Mutating a minibinder against a BglII/BstYI family endonuclease

The target is a BglII/BstYI family type II restriction endonuclease from Bacillales, or possibly one domain of it.

Target sequence: MRLAYYHSHHYGEEEWKKRGLDIWIKNICNEPSINIKFAKTKEIQGYFRDELTKKGWSDPARISVDCNLTVSSLHSDLVFQVQTGNVSRYAYDLLKFQYLYQCGKINAAALALPTKEGAKQIGDNVANAERAWNELCVFNRVITVPIILLAFE

Starting binder sequence: QLRAKSVQDIIEEFLRAMGELEPDEDDDAEIDALGRAALETGETEELVEELDKAIESAKTPRERAHARALRAWVLLRGYAREQQLAQ

The predicted pose of the binder on its target:
Amino acid sequence: MRLAYYHSHHYGEEEWKKRGLDIWIKNICNEPSINIKFAKTKEIQGYFRDELTKKGWSDPARISVDCNLTVSSLHSDLVFQVQTGNVSRYAYDLLKFQYLYQCGKINAAALALPTKEGAKQIGDNVANAERAWNELCVFNRVITVPIILLAFE
Amino acid sequence: QLRAKSVQDIIEEFLRAMGELEPDEDDDAEIDALGRAALETGETEELVEELDKAIESAKTPRERAHARALRAWVLLRGYAREQQLAQ
């Protein structure tokens, strides 16, 4: 598994760089022992879980005390989500980020998704980074939180 | 509707409604399909009116939460369409 490309939404990369974490978050997408053609969703998600834990990031966290929705991990004023689920799931991730941002709980986010080609190799109707980036462009004035979008293959 | 709700209020409505639903890929697919239809056709007001009726007539908390999630999503797609046309 390798980082194929990334995008910066509303200076997302700059916010991660200010905290000294931009290189680290890109590098966790580079794991040669994972072959995305043969990897199961659980293997990919378990890998990201382990890397987050090693770096001192939280377990999955609720977005509010009264809501059962979660994000993959929080650290300081940053949120991270890996999405290998259904094609519609990345939109919920983006809205969770915006909610947390408006509540003052985060100042930046990262979303990790497979490329379109990587998503096809994982399964049918798997979320992909090209579609997520198109939605960020459509929602440019709705989703204002700084985001780094990470595409892995 | 012409009554102003901030985009933030609509996002909170969506997330609250989704938080009352258990994760379900069929519900996710329906929400995605309806949002695409709203974006493509521009018939946001008709969809919202139908969903208001569905909310009011819902027989269970799950049915109401599902209708609220769909309504909020249609509104968000409608705002996104308006932003694109304004460019």

All structures and binding outcomes here are computational predictions, and none has been measured.

Q: Leu15, in the binder's first helix, nestles among the target's Ile63, Leu69, Leu95, Lys96 and Tyr99. What happens with asparagine in its place?

A: The mutation is expected to hurt, so the starting binder remains the working design. Asparagine keeps the target's Ile63 and Leu69 and hydrogen-bonds to the Leu95 backbone, but loses Lys96 and Tyr99. That bond probably cannot repay the loss of nonpolar packing.

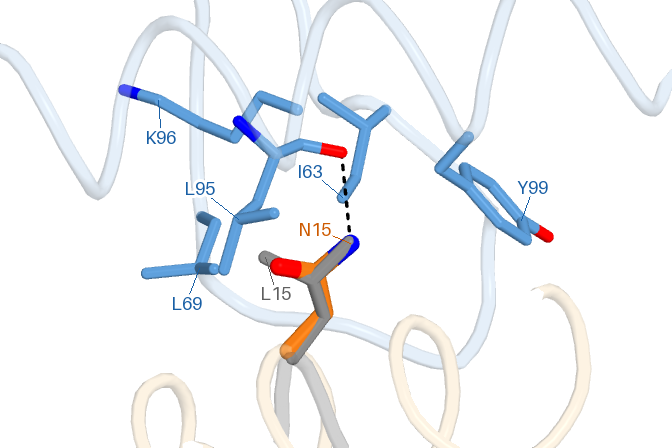
Asparagine (orange) in place of Leu15 (gray), with the target's Ile63, Leu69, Leu95, Lys96 and Tyr99 in blue. These views use one predicted model apiece and draw its polar contacts as dashes; a bond that most other predictions lack is treated as absent in the text.

Q: What about glutamate in place of Leu15, together with isoleucine in place of Arg77? From helix 4, Arg77 forms a salt bridge with the target's Glu135 and lies against Phe139.

A: This pair is expected to hurt badly, and the binder no longer docks convincingly. Burying a charge in a largely nonpolar pocket is a plausible cause, though the two mutations cannot be judged separately.

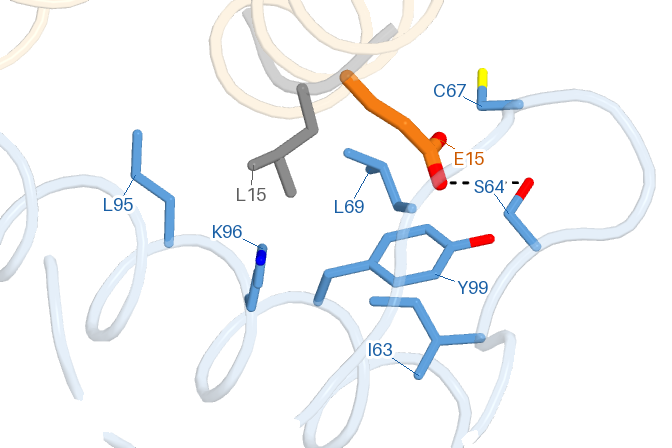
Glutamate in place of Leu15, with target residues including Ile63, Leu69, Leu95 and Tyr99.

Q: Ile11, a helical turn before Leu15, rests on the target's Leu95 and Gln98. How does glycine fare there?

A: It is expected to hurt greatly, with no reliable binding position predicted. Glycine has no side chain to cover the target's Leu95, and its flexibility may also weaken the helix.

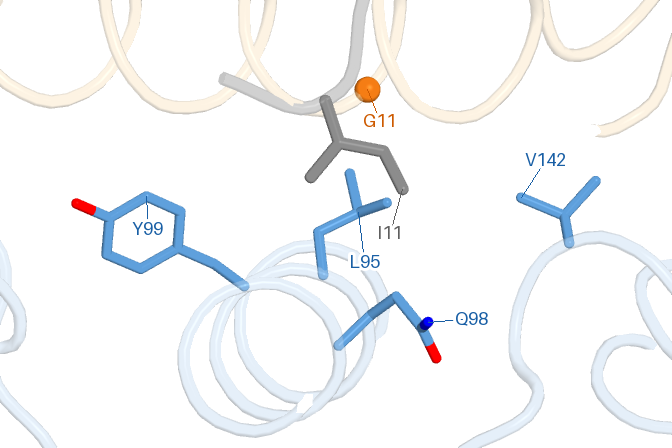
Glycine in place of Ile11, beside the target's Leu95, Gln98, Tyr99 and Val142.

Q: In helix 2, Asp32 touches the target's Ser88 and pairs with Arg131, while the binder's Arg36 sits near that same positive charge. Gln84, in helix 4, grazes the target's Val138. What comes of glutamate in place of Asp32, tyrosine in place of Arg36 and lysine in place of Gln84?

A: Predicted binding stays about level, and the mutations are not kept. Glu32 preserves the salt bridge but leaves the target's Ser88, and neither Tyr36 nor Lys84 finds a lasting partner. Removing the nearby like charge brings no evident gain in this combination.

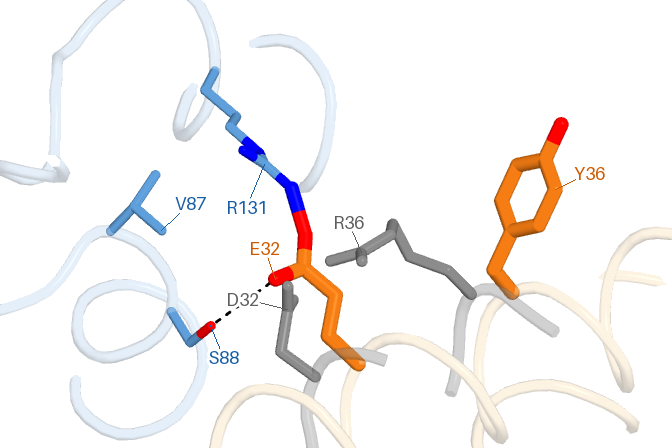
Glutamate in place of Asp32 and tyrosine in place of Arg36, near the target's Val87, Ser88 and Arg131.

Q: Ile11 meets the target's Leu95 and Gln98 through a branched side chain. What does alanine do in its place?

A: Alanine is expected to hurt severely, again leaving the binder's placement uncertain. Since alanine suits helices well, this failure and that of glycine point mainly to missing nonpolar bulk.

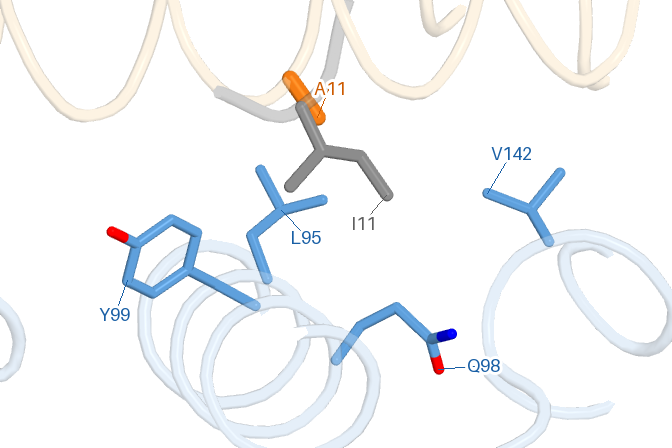
Alanine in place of Ile11, beside the target's Leu95, Gln98, Tyr99 and Val142.

Q: Leu39, in helix 2, has no consistent contact with the target. What is the effect of tyrosine in its place?

A: It is expected to help, and this variant becomes the working design. Tyr39 reaches the target's Val138. Elsewhere, the binder's Ile31 gains contact with Tyr92, its Ala80 meets Val138, and its Gln84 hydrogen-bonds to the Cys137 backbone. The longer aromatic side chain seems to extend the interface and settle other parts of the binder against it.

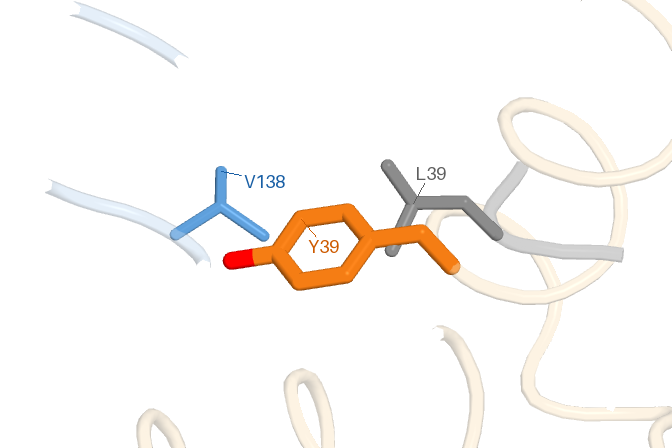
Tyrosine in place of Leu39, with the target's Val138.

Q: Leu15 fills its pocket, Arg16 next door brushes the target's Asp66, and Asp32 pairs with the target's Arg131. What follows from glutamine in place of Leu15, leucine in place of Arg16 and asparagine in place of Asp32?

A: Together they are expected to hurt a great deal, and no dependable complex emerges. The variant makes position 15 polar and removes two charges that complement the target. Any of these could contribute, though the first echoes the result with asparagine at 15.

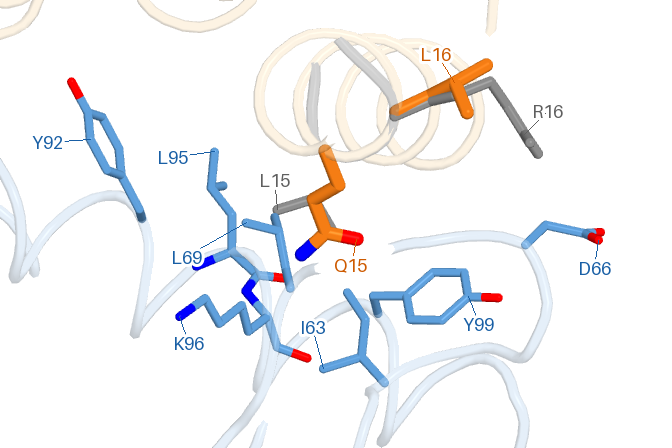
Glutamine in place of Leu15 and leucine in place of Arg16, overlaid on the earlier design's pose near the target's Ile63, Asp66, Leu69 and Leu95.

Q: In the working design, Ile11 leans on the target's Leu95, and Ala80, in helix 4, faces its Val138 and Phe139. How about leucine in place of Ile11 and glutamate in place of Ala80?

A: The variant is expected to hurt sharply and cannot be placed on the target with confidence. Leucine is the milder change, so suspicion falls on a charged group pressed against nonpolar residues, but the pair does not prove it.

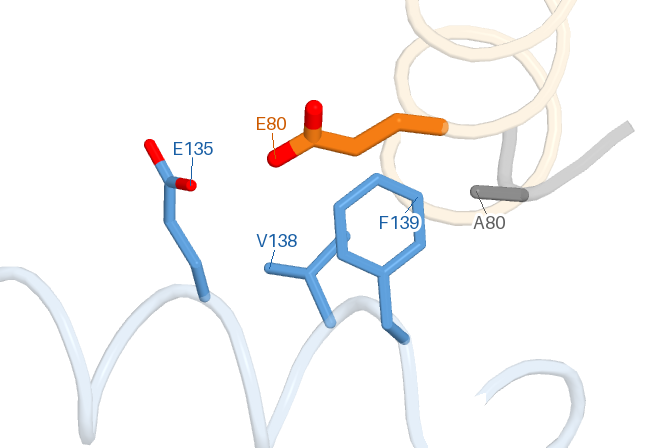
Glutamate in place of Ala80, near the target's Glu135, Val138 and Phe139.

Q: The target's acidic Glu135 lies near the spot where Ala80 meets Val138 and Phe139. What does arginine in place of Ala80 do on its own?

A: It is expected to hurt heavily, with no trustworthy docking. With both glutamate and arginine appearing in failed variants, this close approach probably has little room for a long, charged side chain of either sign.

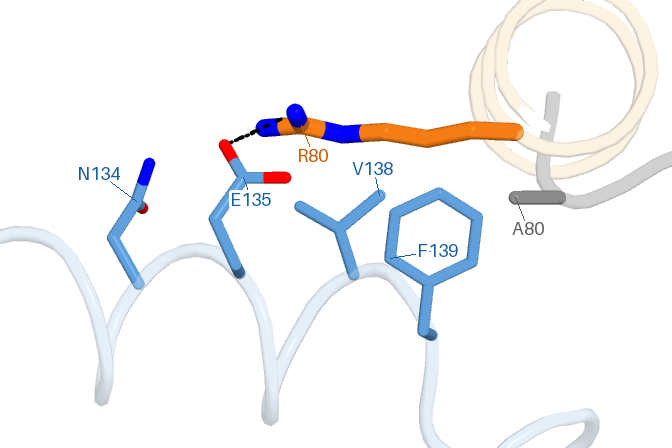
Arginine in place of Ala80, near the target's Asn134, Glu135, Val138 and Phe139.

Q: Gly19, in helix 1, makes a backbone hydrogen bond to the target's Asn68. Ile11 contacts the target's Leu95, and Arg77 its Glu135 and Phe139. What happens with valine in place of Ile11, tyrosine in place of Gly19 and phenylalanine in place of Arg77?

A: The trio is expected to hurt considerably. Val11 still touches the target's Leu95, Tyr19 lies along Cys67, Asn68 and Leu69, and Phe77 covers Val138 and Phe139. The binder also gains contacts with the target's Ser88 and Arg89. However, the Asn68 hydrogen bond and Glu135 salt bridge disappear, and the binder's Leu15 and Ile31 lose Ile63 and Tyr92 respectively. The added bulk may shift the binder out of its fit.

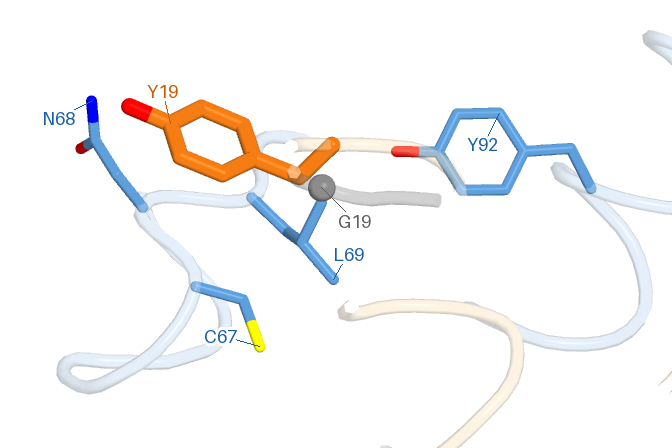
Tyrosine in place of Gly19, with the target's Cys67, Asn68, Leu69 and Tyr92.

Q: With Gly19 bonded to the target's Asn68 and Arg36 near the target's Arg131, how do isoleucine in place of Gly19 and glutamine in place of Arg36 fare?

A: They are expected to hurt. Ile19 touches the target's Cys67 and Leu69 without the Asn68 bond, and Gln36 has no stable partner. Some contacts form elsewhere, but the binder's Leu15 again leaves Ile63, while its Asp28 loses a hydrogen bond to Tyr92 and its Ile31 loses that ring too. Since Arg36 has been replaced before without evident cost, position 19 is the likelier cause.

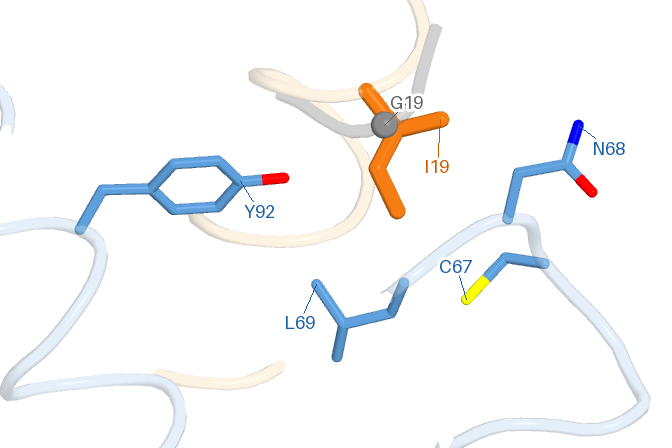
Isoleucine in place of Gly19, with the target's Cys67, Asn68, Leu69 and Tyr92.

Q: Gln8, near the beginning of helix 1, sits against the target's Gln102. What does proline do in its place?

A: Proline is expected to help, and it joins Tyr39 in the working design. It keeps the contact with the target's Gln102, while the binder's Arg16 gains a salt bridge to Asp66 and its Asp28 settles against Tyr92. Proline disrupts the middle of a helix but often suits the first turn, where its rigidity may steady this binding segment.

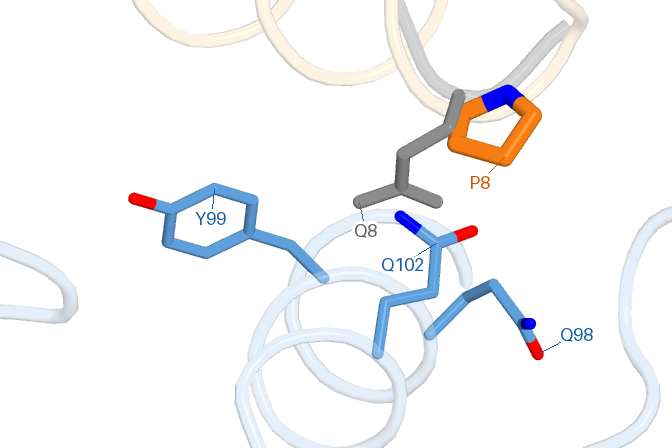
Proline in place of Gln8, near the target's Gln98, Tyr99 and Gln102.

Q: Phe14, in helix 1, spans the target's Tyr92 and Leu95, and Gly19 bonds to its Asn68. What about histidine in place of Phe14 and serine in place of Gly19?

A: This variant is expected to hurt. His14 retains only the target's Leu95, and Ser19 trades the Asn68 bond for a contact with Leu69. The binder's Leu15 slips from Ile63, and its Asp28 and Ile31 no longer rest on Tyr92. Either the more polar ring or the new side chain at 19 could be responsible.

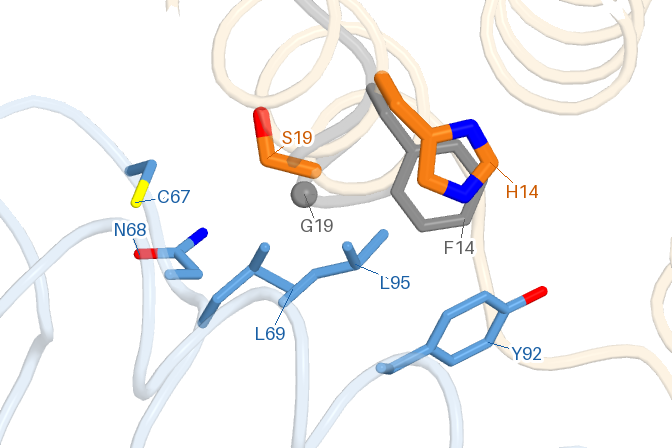
Serine in place of Gly19 and histidine in place of Phe14, near the target's Asn68, Leu69, Tyr92 and Leu95.

Q: Glu12, in helix 1, lies against the target's Tyr99. What results from methionine in its place, along with glutamine in place of Gly19, the partner of the target's Asn68?

A: The pair is expected to hurt substantially. Met12 keeps the target's Tyr99, and Gln19 touches Cys67 but misses the Asn68 bond. The binder's Leu15, Arg16 and Ile31 lose their links to Ile63, Asp66 and Tyr92 respectively. Every Gly19 replacement comes with other mutations, yet the recurring losses suggest that a side chain here pushes the helix off the target's loop.

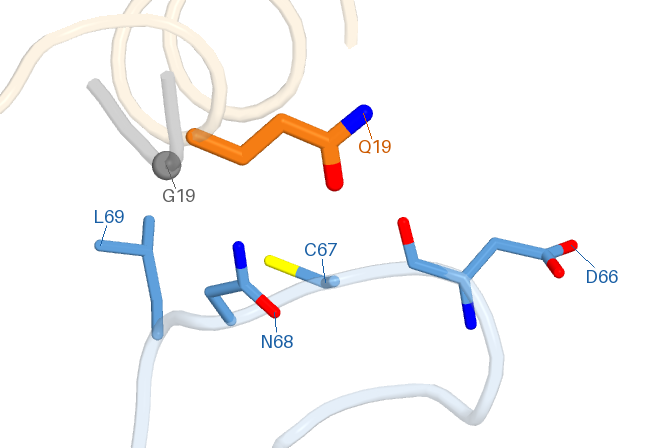
Glutamine in place of Gly19, beside the target's Asp66, Cys67, Asn68 and Leu69.

Q: Leu15 still contacts the target's Ile63, Leu69, Leu95, Lys96 and Tyr99. How does its isomer, isoleucine, fare in its place?

A: It is expected to hurt. Ile15 touches the same residues, so its own contacts do not explain the result. The binder's Ile11 moves from the target's Leu95 to Tyr99, and its Pro8 and Met18 gain contacts, hinting that branching closer to the backbone changes how the helix sits.

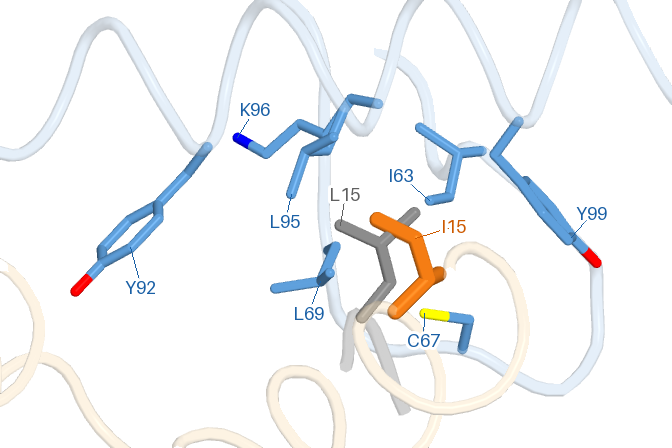
Isoleucine in place of Leu15, among target residues including Ile63, Leu69, Leu95, Lys96 and Tyr99.

Q: Asp27, in helix 2, has no regular partner on the target, while Trp73, in helix 4, covers the target's Ala91, Leu95 and Phe139. What happens with leucine in place of Asp27 and tyrosine in place of Trp73?

A: The combination is expected to help, and both mutations enter the working design. Leu27 stays clear of the target, and Tyr73 keeps only Leu95, so the contacts offer no explanation. A smaller ring might fit more comfortably, or leucine might stabilize helix 2, but neither is tested alone.

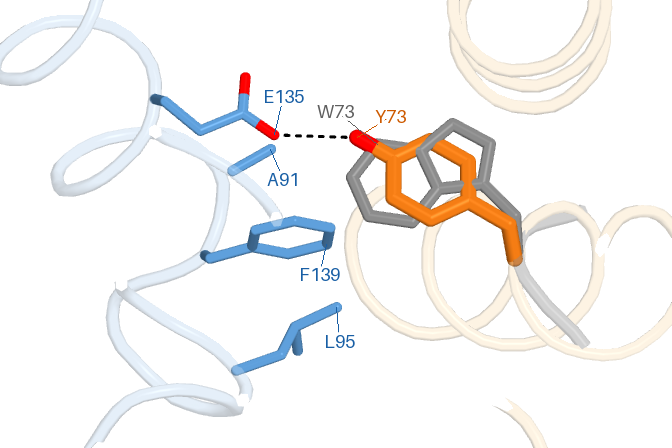
Tyrosine in place of Trp73, near the target's Ala91, Leu95, Glu135 and Phe139.

Q: Asp24, in the loop between the binder's first two helices, only skims the target's Arg89. What does glutamine do in its place?

A: It is expected to hurt markedly. Gln24 skims Arg89 just as lightly, and the binder's Asp28 even gains a backbone hydrogen bond with the target's Ser88. The contacts leave the drop unexplained. Aspartate may shape the loop, or its charge may attract Arg89 from a distance.

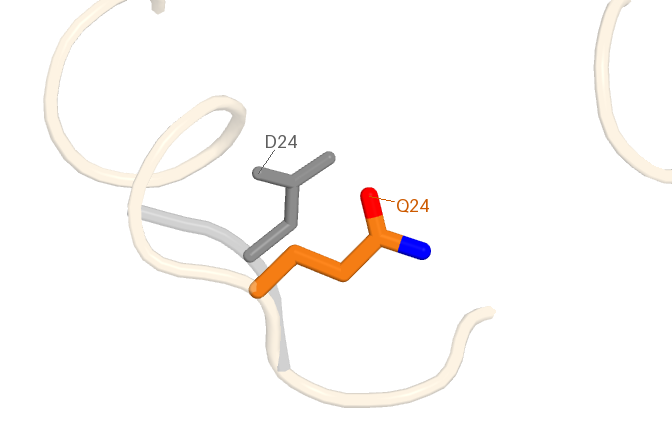
Glutamine in place of Asp24, with no target residue near enough to be drawn.

Q: Lys5, ahead of helix 1, makes no lasting target contact. Pro23, in the loop after that helix, grazes the target's Arg89, and Arg77 engages its Glu135 and Phe139. What comes of glutamate in place of Lys5, glutamate in place of Pro23 and serine in place of Arg77?

A: These are expected to help, and all three are kept. Glu23 lies against the target's Arg89 and forms a salt bridge with it, while Glu5 remains unengaged. Ser77 gives up Glu135 and hardly reaches Phe139. The binder's Gln84 gains a hydrogen bond to the target's Val138 backbone as its Ala80 loses contact with that residue. The new salt bridge is an appealing explanation, though the credit cannot be divided.

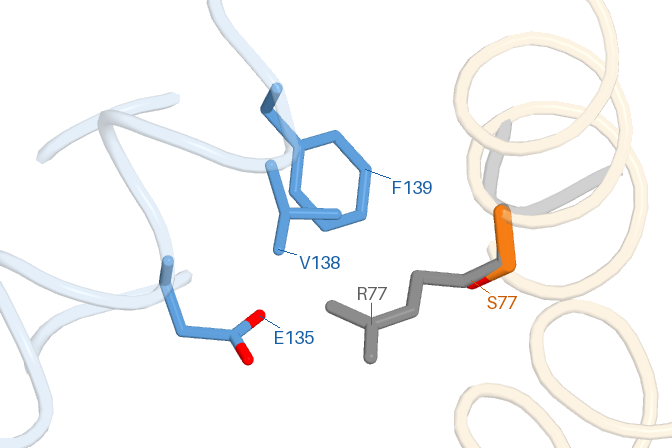
Serine in place of Arg77, near the target's Glu135, Val138 and Phe139.

This working design is the best overall. It carries Glu5, Pro8, Glu23, Leu27, Tyr39, Tyr73 and Ser77, has a confidently modelled interface, and is predicted to bind far better than the starting binder.

Final binder sequence: QLRAESVPDIIEEFLRAMGELEEDEDLDAEIDALGRAAYETGETEELVEELDKAIESAKTPRERAHARALRAYVLLSGYAREQQLAQ

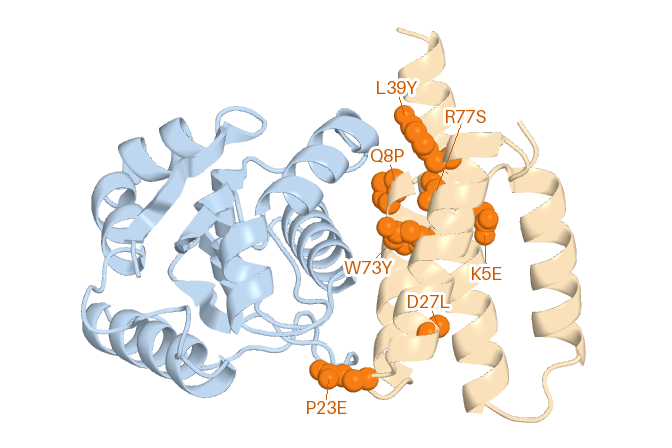
The final complex, with the target in pale blue, the binder in pale orange and side chains that differ from the start as orange spheres.

The predictions favor a closely fitted nonpolar core around the target's Leu95 and Tyr92. On the binder, that means leucine at 15 and a sizeable nonpolar side chain such as isoleucine at 11, with Phe14, Met18, Ile31, Tyr73 and Leu76 completing the patch. Proline suits position 8, and glycine appears to suit 19, where the backbone meets the target's Asn68.

Around that core, the predictions favor acidic binder residues near the target's arginines: Glu23, Asp24 and Asp28 by Arg89, and aspartate or glutamate at 32 for Arg131. By the target's Val138 and Phe139, they favor tyrosine at binder position 39 and a small residue at 80, with Gln83 and Gln84 supplying hydrogen bonds alongside. The salt bridge from position 77 appears dispensable.

The changes the predictions count against are polar or reshaped side chains at 15, very small ones at 11, long charged ones at 80, glutamine in place of Asp24 and, less certainly, any side chain at 19.